User: Which surface of the DUF3764 domain-containing protein from Synechococcales does this nanobody cover?

Target: MLLTEVVTLSISNNWDEWVQIFDSKETSELHDRYAMQVLFRGVSPKDPKQVVVIIQAPEGATEQFLRDNREYVESNGAVMDSVNTSIWIG

Starting nanobody: QVQLVESGGGMVQPGGSLRLSCAASGFDLSISYNSWVRRAPGKGPEWVSTISPDGDFTNYADSVKGRFTISRDNAKNTLYLQMNSLKPEDTALYYCAAFFRRDLMFHWGQGTQVTVSS

In silico complex, binder last:
Amino acid sequence: MLLTEVVTLSISNNWDEWVQIFDSKETSELHDRYAMQVLFRGVSPKDPKQVVVIIQAPEGATEQFLRDNREYVESNGAVMDSVNTSIWIG
Amino acid sequence: QVQLVESGGGMVQPGGSLRLSCAASGFDLSISYNSWVRRAPGKGPEWVSTISPDGDFTNYADSVKGRFTISRDNAKNTLYLQMNSLKPEDTALYYCAAFFRRDLMFHWGQGTQVTVSS
């Protein structure tokens, strides 16, 4: 029923700053509003500016979240041109 | 045992209205975020709307905003979707879902079919 999305992106800040906001209650509540479930978030050991997020959500939810909350996501350091998403089903 | 049962689907002409219901048993809907998700023929599941546990926040996909209204009656443990100004592209199997972030678990109903055609 749900899609699994593997999202990679570059950040303009650093992992400690990015993940603090990403794990915040504010961000978690925003994800909940779109039926988005974060399964994993991490940083590349080879490139500390590259992060991965694994999300489970219905189709369109993540896209709508990004449309509605672009300024919020960019303010936390996301480099939107770098976003790459692959979609999987189990 | 946890169950979600959707009802209220049917065939309607463009411009018509339907109200979908989702009766929950085995748990309180109000402890989680509740969503409507739909699946059109040949497509994957698409998010439609979400209501918060306290009911103070609702949100909608752009494609249904202004036409659909999500609500919940906690006393009846029932989620609703009021669908107005229906279009052929709203044709889909509609599911209700309850999501518990702590459990990483979606509970789903069997779905109710909505068909919009002239």
């Amino acid at each position: 029923m749900l899609l699994t999305e593997v999202v990679t992106l570059s950040i303009s800040n650093n992992w400690d700053e990015w993940v603090q906001i990403f794990d915040s209650k504010e961000t978690s509540e925003l994800h909940d509003r779109y039926a988005m479930q974060v399964l994993f978030r991490g940083v590349s050991p080879k490139d500390p500016k590259q992060v991965v997020v694994i999300i489970q959500a219905p189709e369109g939810a993540t896209e709508q979240f990004l449309r509605d909350n672009r300024e919020y996501v960019e303010s936390n350091g996301a480099v939107m041109d770098s976003v790459n998403t692959s979609i999987w089903i189990g | 045992q946890v169950q979600l049962v959707e009802s209220g689907g049917g065939m309607v002409q463009p411009g018509g209205s339907l109200r979908l219901s989702c009766a929950a048993s085995g748990f309180d809907l109000s402890i989680s975020y509740n969503s409507w998700v739909r699946r059109a023929p040949g497509k994957g599941p698409e998010w439609v709307s979400t209501i918060s546990p306290d009911g103070d926040f609702t949100n909608y996909a752009d494609s249904v905003k202004g036409r659909f209204t999500i609500s919940r009656d906690n006393a009846k443990n029932t989620l609703y979707l009021q669908m107005n100004s229906l279009k052929p592209e709203d044709t889909a199997l509609y599911y209700c879902a309850a999501f518990f972030r702590r459990d990483l678990m979606f509970h789903w109903g069997q779905g109710t079919q909505v068909t919009v055609s002239s």

Model: It covers the target's helical D32, R33 and Y34, neighboring A35 and Q37, the N-terminal M1 and L2, and a loop and helix running from P58 to D68. The binder's CDRs mainly meet the stretch from D32 to Q37, while its framework takes most of the rest. Numbering is sequential along each chain, without an antibody scheme. All structures and outcomes here are computed predictions, with no measurement behind them.

User: Binder F99 and L104, in CDR3, both rest against target Q37. What does F99R+L104H do?

Model: It is predicted to weaken binding greatly. No reliable bound arrangement emerges, so new contacts are unknown. Losing hydrophobic cover around Q37 may be the cause, though either mutation could be responsible.

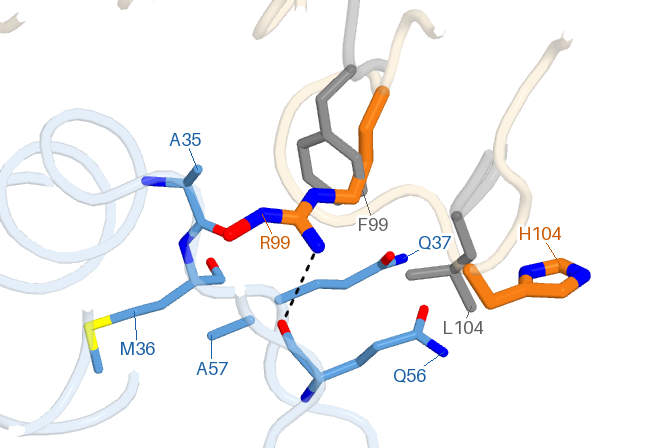
F99R+L104H near target Q37, with old side chains gray, new ones orange and target residues blue. In every panel, a dashed line is a polar contact in that particular model; only those that persist from model to model count as bonds in the text.

User: Binder N59, in CDR2, only grazes target R33 and Y34. What about N59Y+L104T, which also replaces the leucine on Q37?

Model: This variant is a much poorer predicted binder, with no dependable placement. Tyrosine might crowd the helix, or threonine might cover Q37 too sparsely.

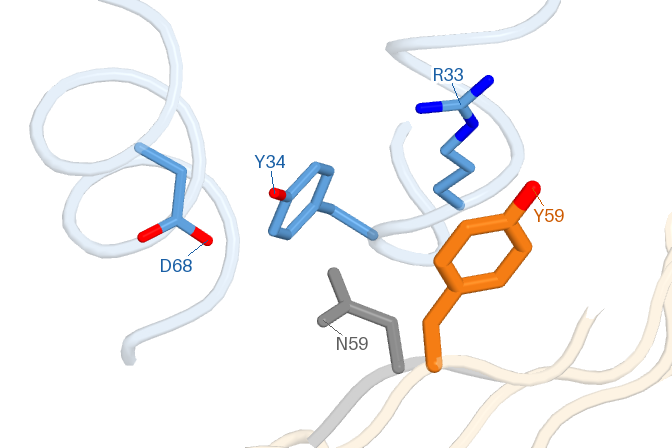
N59Y beside target R33, Y34 and D68.

User: Binder Y33, in CDR1, lies against target D32. In CDR2, T50 and F57 touch target R33, and T50 hydrogen-bonds to its backbone. How does Y33M+T50L+F57Q fare?

Model: The combination is predicted to be very damaging, and the complex is uncertain. Leucine cannot make threonine's side-chain hydrogen bond, which may matter, but the three effects cannot be separated.

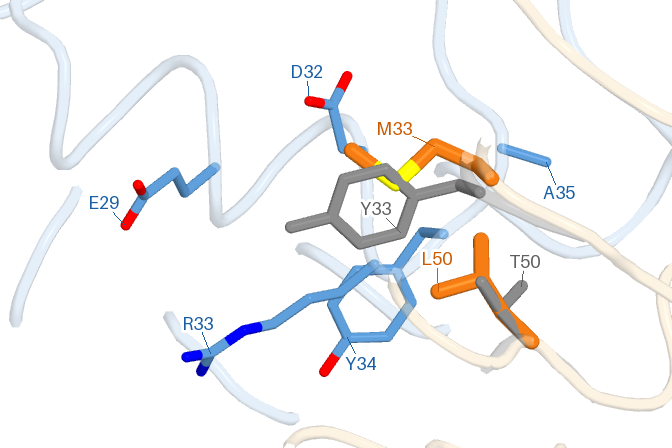
T50L and Y33M near target D32 and R33, laid onto the earlier design's pose.

User: And Y33S alone, replacing the ring on target D32?

Model: Predicted binding is far weaker, with no trustworthy pose. Serine keeps a hydroxyl but lacks the ring's reach and surface, which suggests that packing matters here.

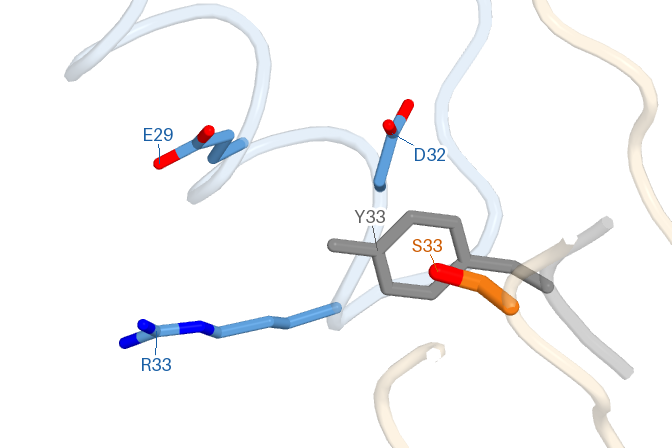
Y33S beside target E29, D32 and R33.

User: What if F57R replaces the phenylalanine lying on target R33?

Model: That is predicted to weaken binding sharply. The contacts cannot be read reliably, but repulsion between two arginines is a plausible reason.

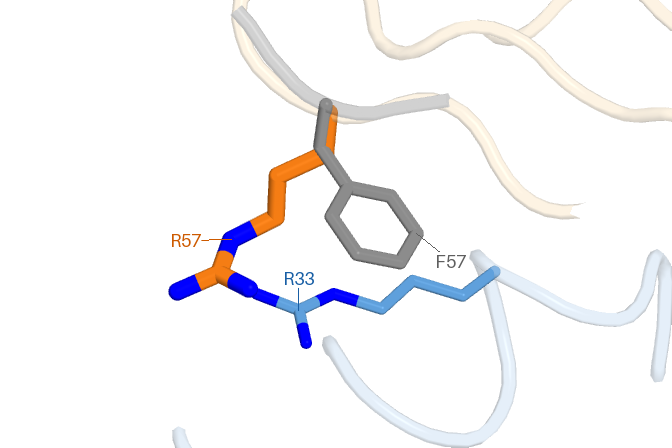
F57R beside target R33, superimposed on the earlier pose.

User: T50Y changes the threonine bonded to target R33's backbone. What follows?

Model: A far poorer predicted binder, without a settled position on the target. A large ring probably does not fit where a small side chain approaches the backbone so closely.

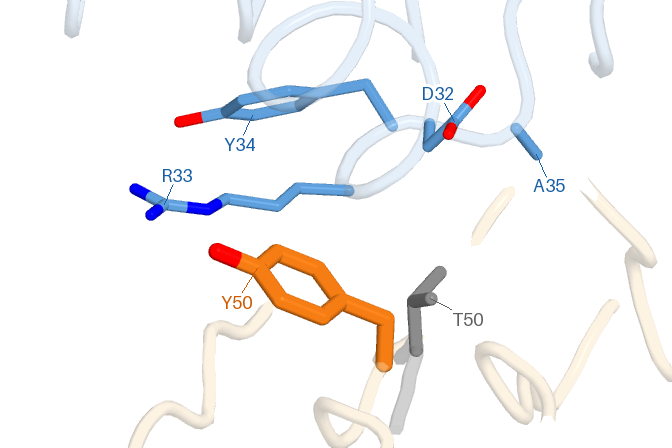
T50Y among target D32, R33, Y34 and A35.

User: How does Y33N, putting an amide in place of the ring on target D32, compare?

Model: It is predicted to be highly damaging and gives no credible complex. Asparagine can hydrogen-bond to aspartate in principle, but it is probably too small to stand in for tyrosine.

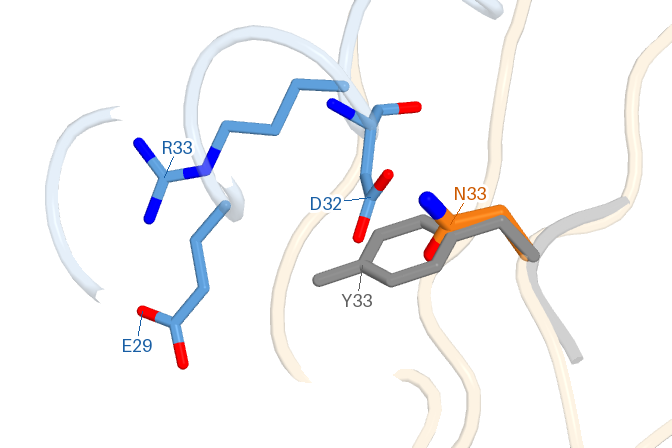
Y33N near target D32 and R33, laid onto the earlier pose.

User: Binder F106, in CDR3, sits against target L2 and A35. What does F106Y do?

Model: It is predicted to be tolerated, with binding about unchanged, so the starting design remains the baseline. Tyrosine keeps both contacts and adds a hydrogen bond to A35's backbone. That bond may only repay the cost of taking the hydroxyl out of water.

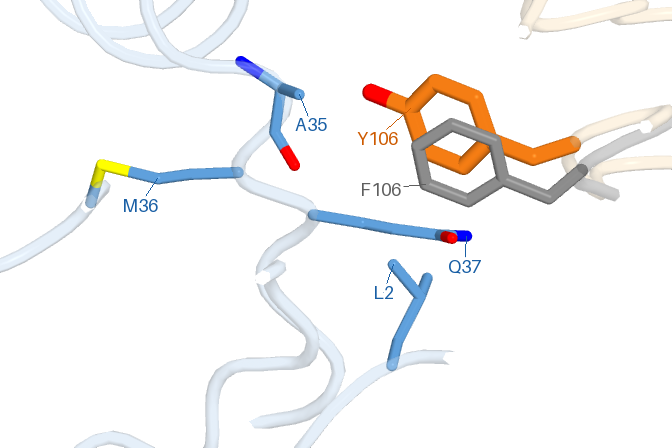
F106Y beside target L2, A35 and Q37.

User: What about F57Q by itself, replacing the ring against target R33?

Model: It is predicted to strengthen binding greatly and becomes the baseline. Glutamine still lies against R33 and now hydrogen-bonds to it. A neutral amide can accept a bond from arginine, which likely explains the gain. The earlier triple variant's loss therefore seems tied to Y33M, T50L or both.

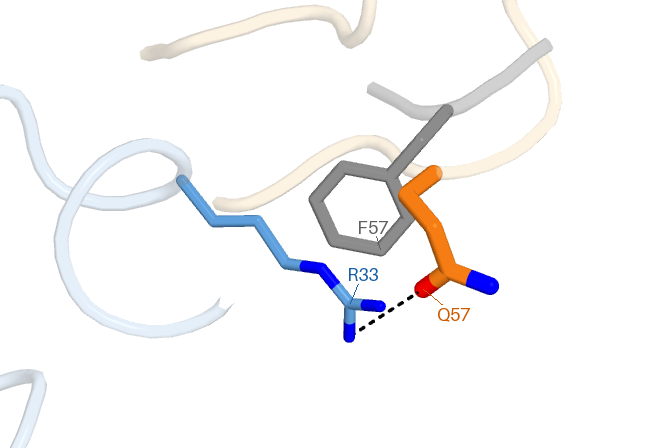
F57Q beside target R33.

User: In this baseline, binder Y33 touches target D32 and R33, and F99 touches target Q37. What happens with Y33V+F99N?

Model: The variant is a much poorer predicted binder and cannot be placed with confidence. Two rings give way to small side chains, probably leaving too little packing surface.

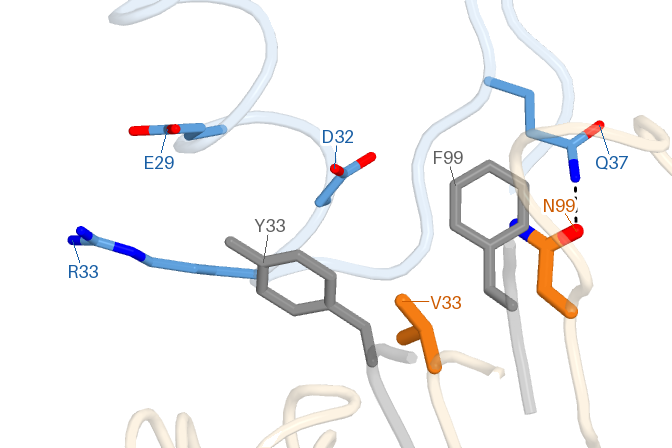
Y33V+F99N near target D32, R33 and Q37.

User: And Y33H+F99L, at those same contacts?

Model: This pair is predicted to weaken binding severely, leaving the pose uncertain. Histidine's ring is smaller and more polar, and leucine lacks a flat face, so either may be an inadequate substitute.

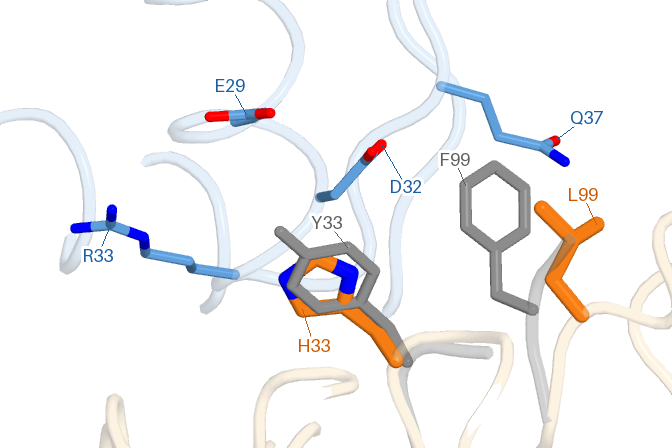
Y33H+F99L near target D32, R33 and Q37, superimposed on the earlier pose.

User: Binder L104 now makes a backbone hydrogen bond to target Q37. With Y33 on target D32 and R33, and F106 on target L2 and A35, what does Y33F+L104K+F106W do?

Model: It is predicted to be advantageous, and all three mutations join F57Q in the baseline. F33 keeps both contacts, so the hydroxyl appears dispensable. K104 only brushes Q37, while W106 rests on A35. These contacts do not clearly explain the gain, and no single mutation can take the credit.

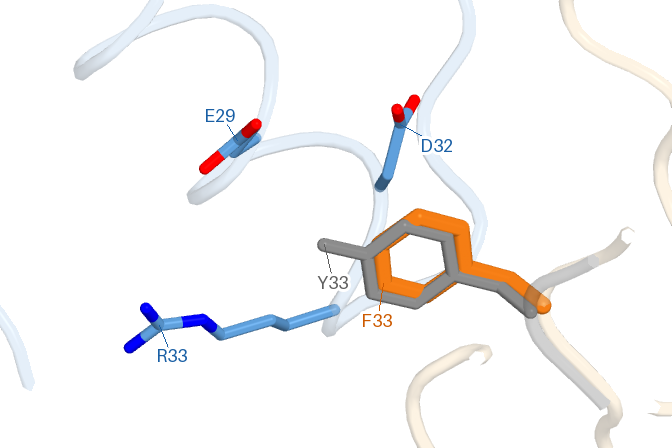
Y33F beside target E29, D32 and R33.

User: Binder F33 lies on target D32 and R33, and T50 still bonds to that arginine's backbone. How does F33Y+T50Q fare?

Model: It is a far poorer predicted binder, with no reliable geometry. Since earlier baselines accommodate Y33, suspicion falls on T50Q, whose longer side chain may not fit against the helix.

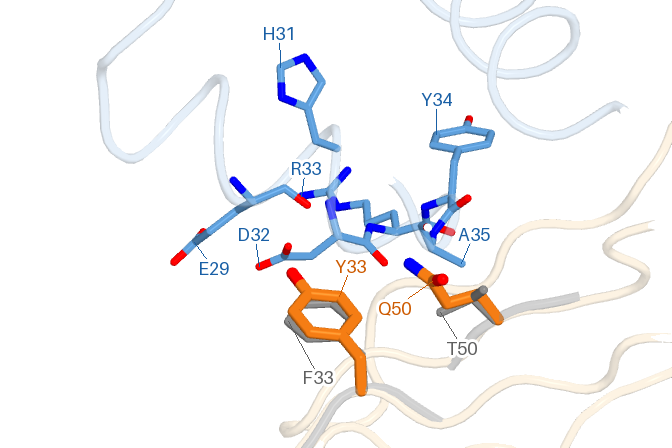
F33Y+T50Q near target D32, R33 and Y34, laid onto the earlier pose.

User: Binder N59 now touches target R33 and Y34, hydrogen-bonding to the latter. In CDR3, R101 bonds to target S28 and forms a salt bridge with D32, while K104 skims target Q37. What about N59R+R101Y+K104N?

Model: The set is predicted to be very damaging, and its contacts are unresolved. It removes the charge that pairs with D32 and puts another arginine near target R33, either of which could account for the loss.

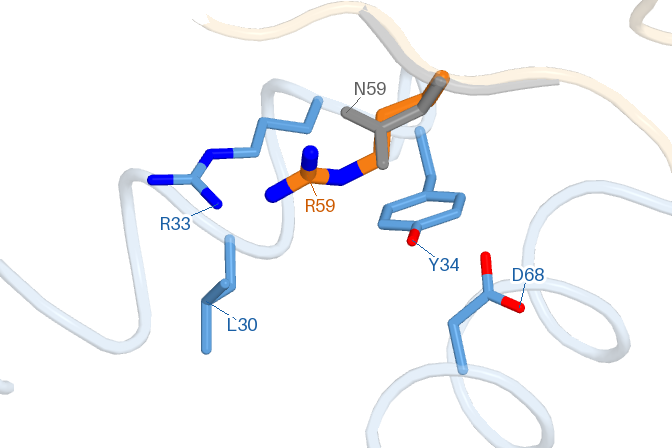
N59R near target R33, Y34 and D68, superimposed on the earlier pose.

User: F33L+F99S changes the ring on target D32 and R33, plus one that now only grazes target D32 and Q37. What is the result?

Model: Predicted binding weakens greatly, and no convincing complex forms. Hydrophobicity without a ring may be insufficient at binder position 33, or F99 may matter more than its light contacts imply.

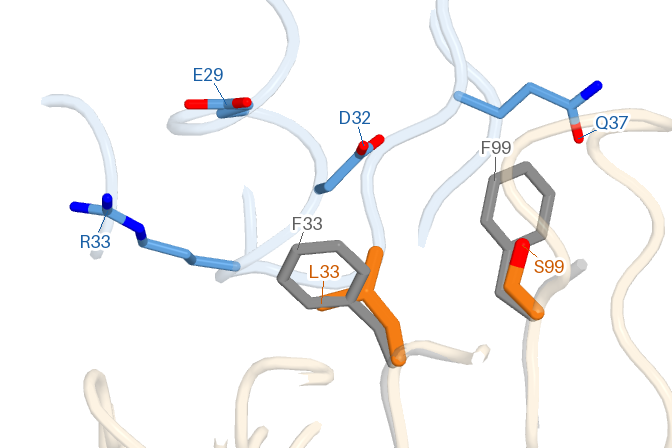
F33L+F99S near target D32, R33 and Q37.

User: What does N59Q+K104A do, given N59's hydrogen bond to target Y34 and K104's slight contact with target Q37?

Model: It is predicted to be neutral, and the baseline stays. Q59 lies against target R33 and Y34 without that bond, and A104 hardly reaches Q37. Neither the bond nor lysine's charge seems essential here.

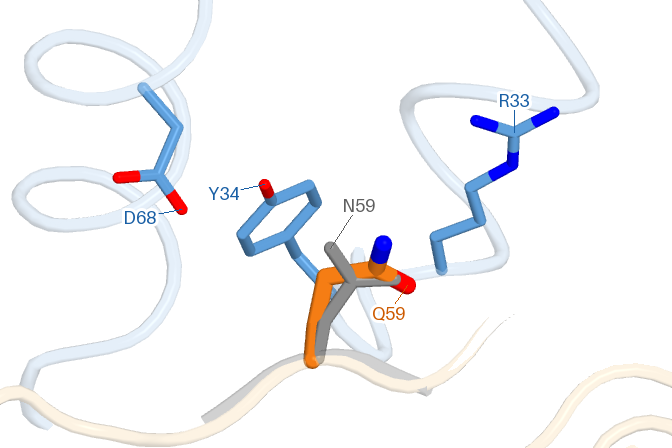
N59Q beside target R33, Y34 and D68.

User: And F99Q+K104L, where both old residues lightly touch target Q37, and F99 also D32?

Model: This is a much poorer predicted binder, even though Q99 hydrogen-bonds to Q37 and L104 packs against it. The contacts do not explain the loss. Earlier baselines carry L104, so losing F99 is the likelier cause, perhaps because its ring supports the shape of CDR3.

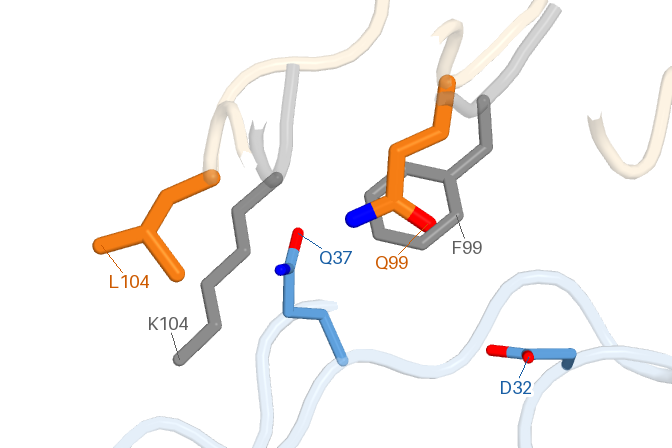
F99Q+K104L beside target D32 and Q37.

User: Binder M105, in CDR3, has no consistent target contact, while F33 rests on target D32 and R33. How does F33Y+M105T compare?

Model: It is predicted to strengthen binding and becomes the baseline. Y33 keeps the same partners, and T105 also makes no lasting contact. Elsewhere, binder N59 gains a hydrogen bond to target R33, while T50 loses its bond to that residue's backbone. A subtle shift in loop shape or seating may be involved, but the two mutations' contributions remain unseparated.

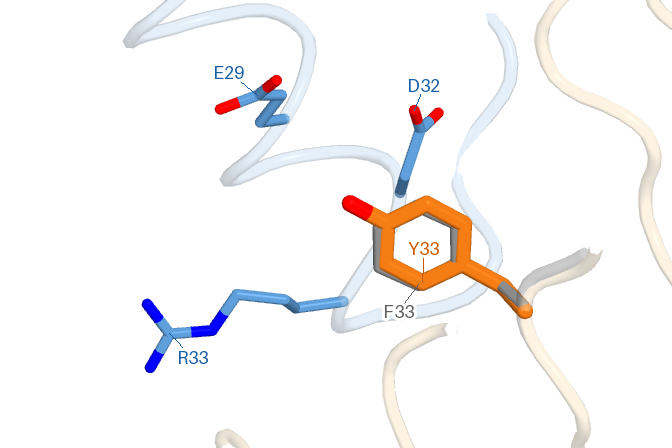
F33Y beside target E29, D32 and R33.

User: Which design is best overall?

Model: That baseline is a far better predicted binder than the start, with a confidently modelled interface. It carries F57Q+L104K+M105T+F106W, with position 33 back at tyrosine.

Final nanobody: QVQLVESGGGMVQPGGSLRLSCAASGFDLSISYNSWVRRAPGKGPEWVSTISPDGDQTNYADSVKGRFTISRDNAKNTLYLQMNSLKPEDTALYYCAAFFRRDKTWHWGQGTQVTVSS

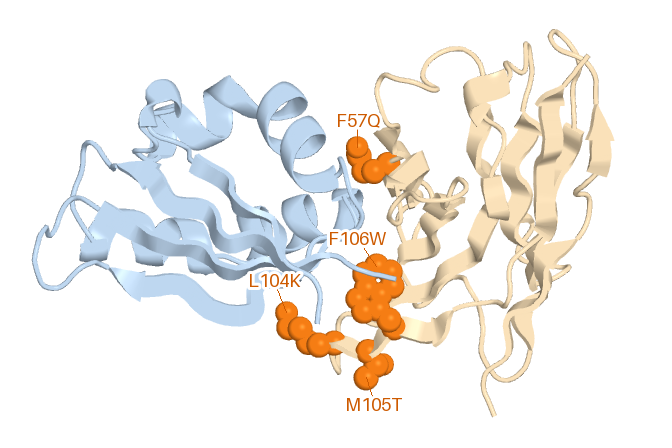
The final complex, with the target pale blue, the binder pale orange and side chains that differ from the start as orange spheres.

User: What does this target want from a binder?

Model: Around target D32 and R33, the predictions favor tyrosine or phenylalanine at binder position 33, a compact threonine at 50, and neutral amides at 57 and 59. F57Q is the only gain traced to a single mutation. In CDR3, they favor keeping F99 and the R101 salt bridge to D32, although neither residue is changed alone. Position 106 suits an aromatic, with the final W106 touching target L2 and A35 and hydrogen-bonding to Q37, while 104 appears more permissive.

The unvaried framework carries the rest of the modelled interface. Binder V37 and W47 cover target P58, Y95 and W108 cover target M1, and the backbones of P45 and W47 bond to target E59. Binder D62 and K65 pair with target R67 and D68, respectively.

The predictions disfavor smaller side chains at binder position 33, bulk at 50, loss of the ring at 99, and arginine facing target R33. They also suggest that an added hydrogen bond is no guarantee of improvement, particularly when it costs an aromatic ring elsewhere than at position 57.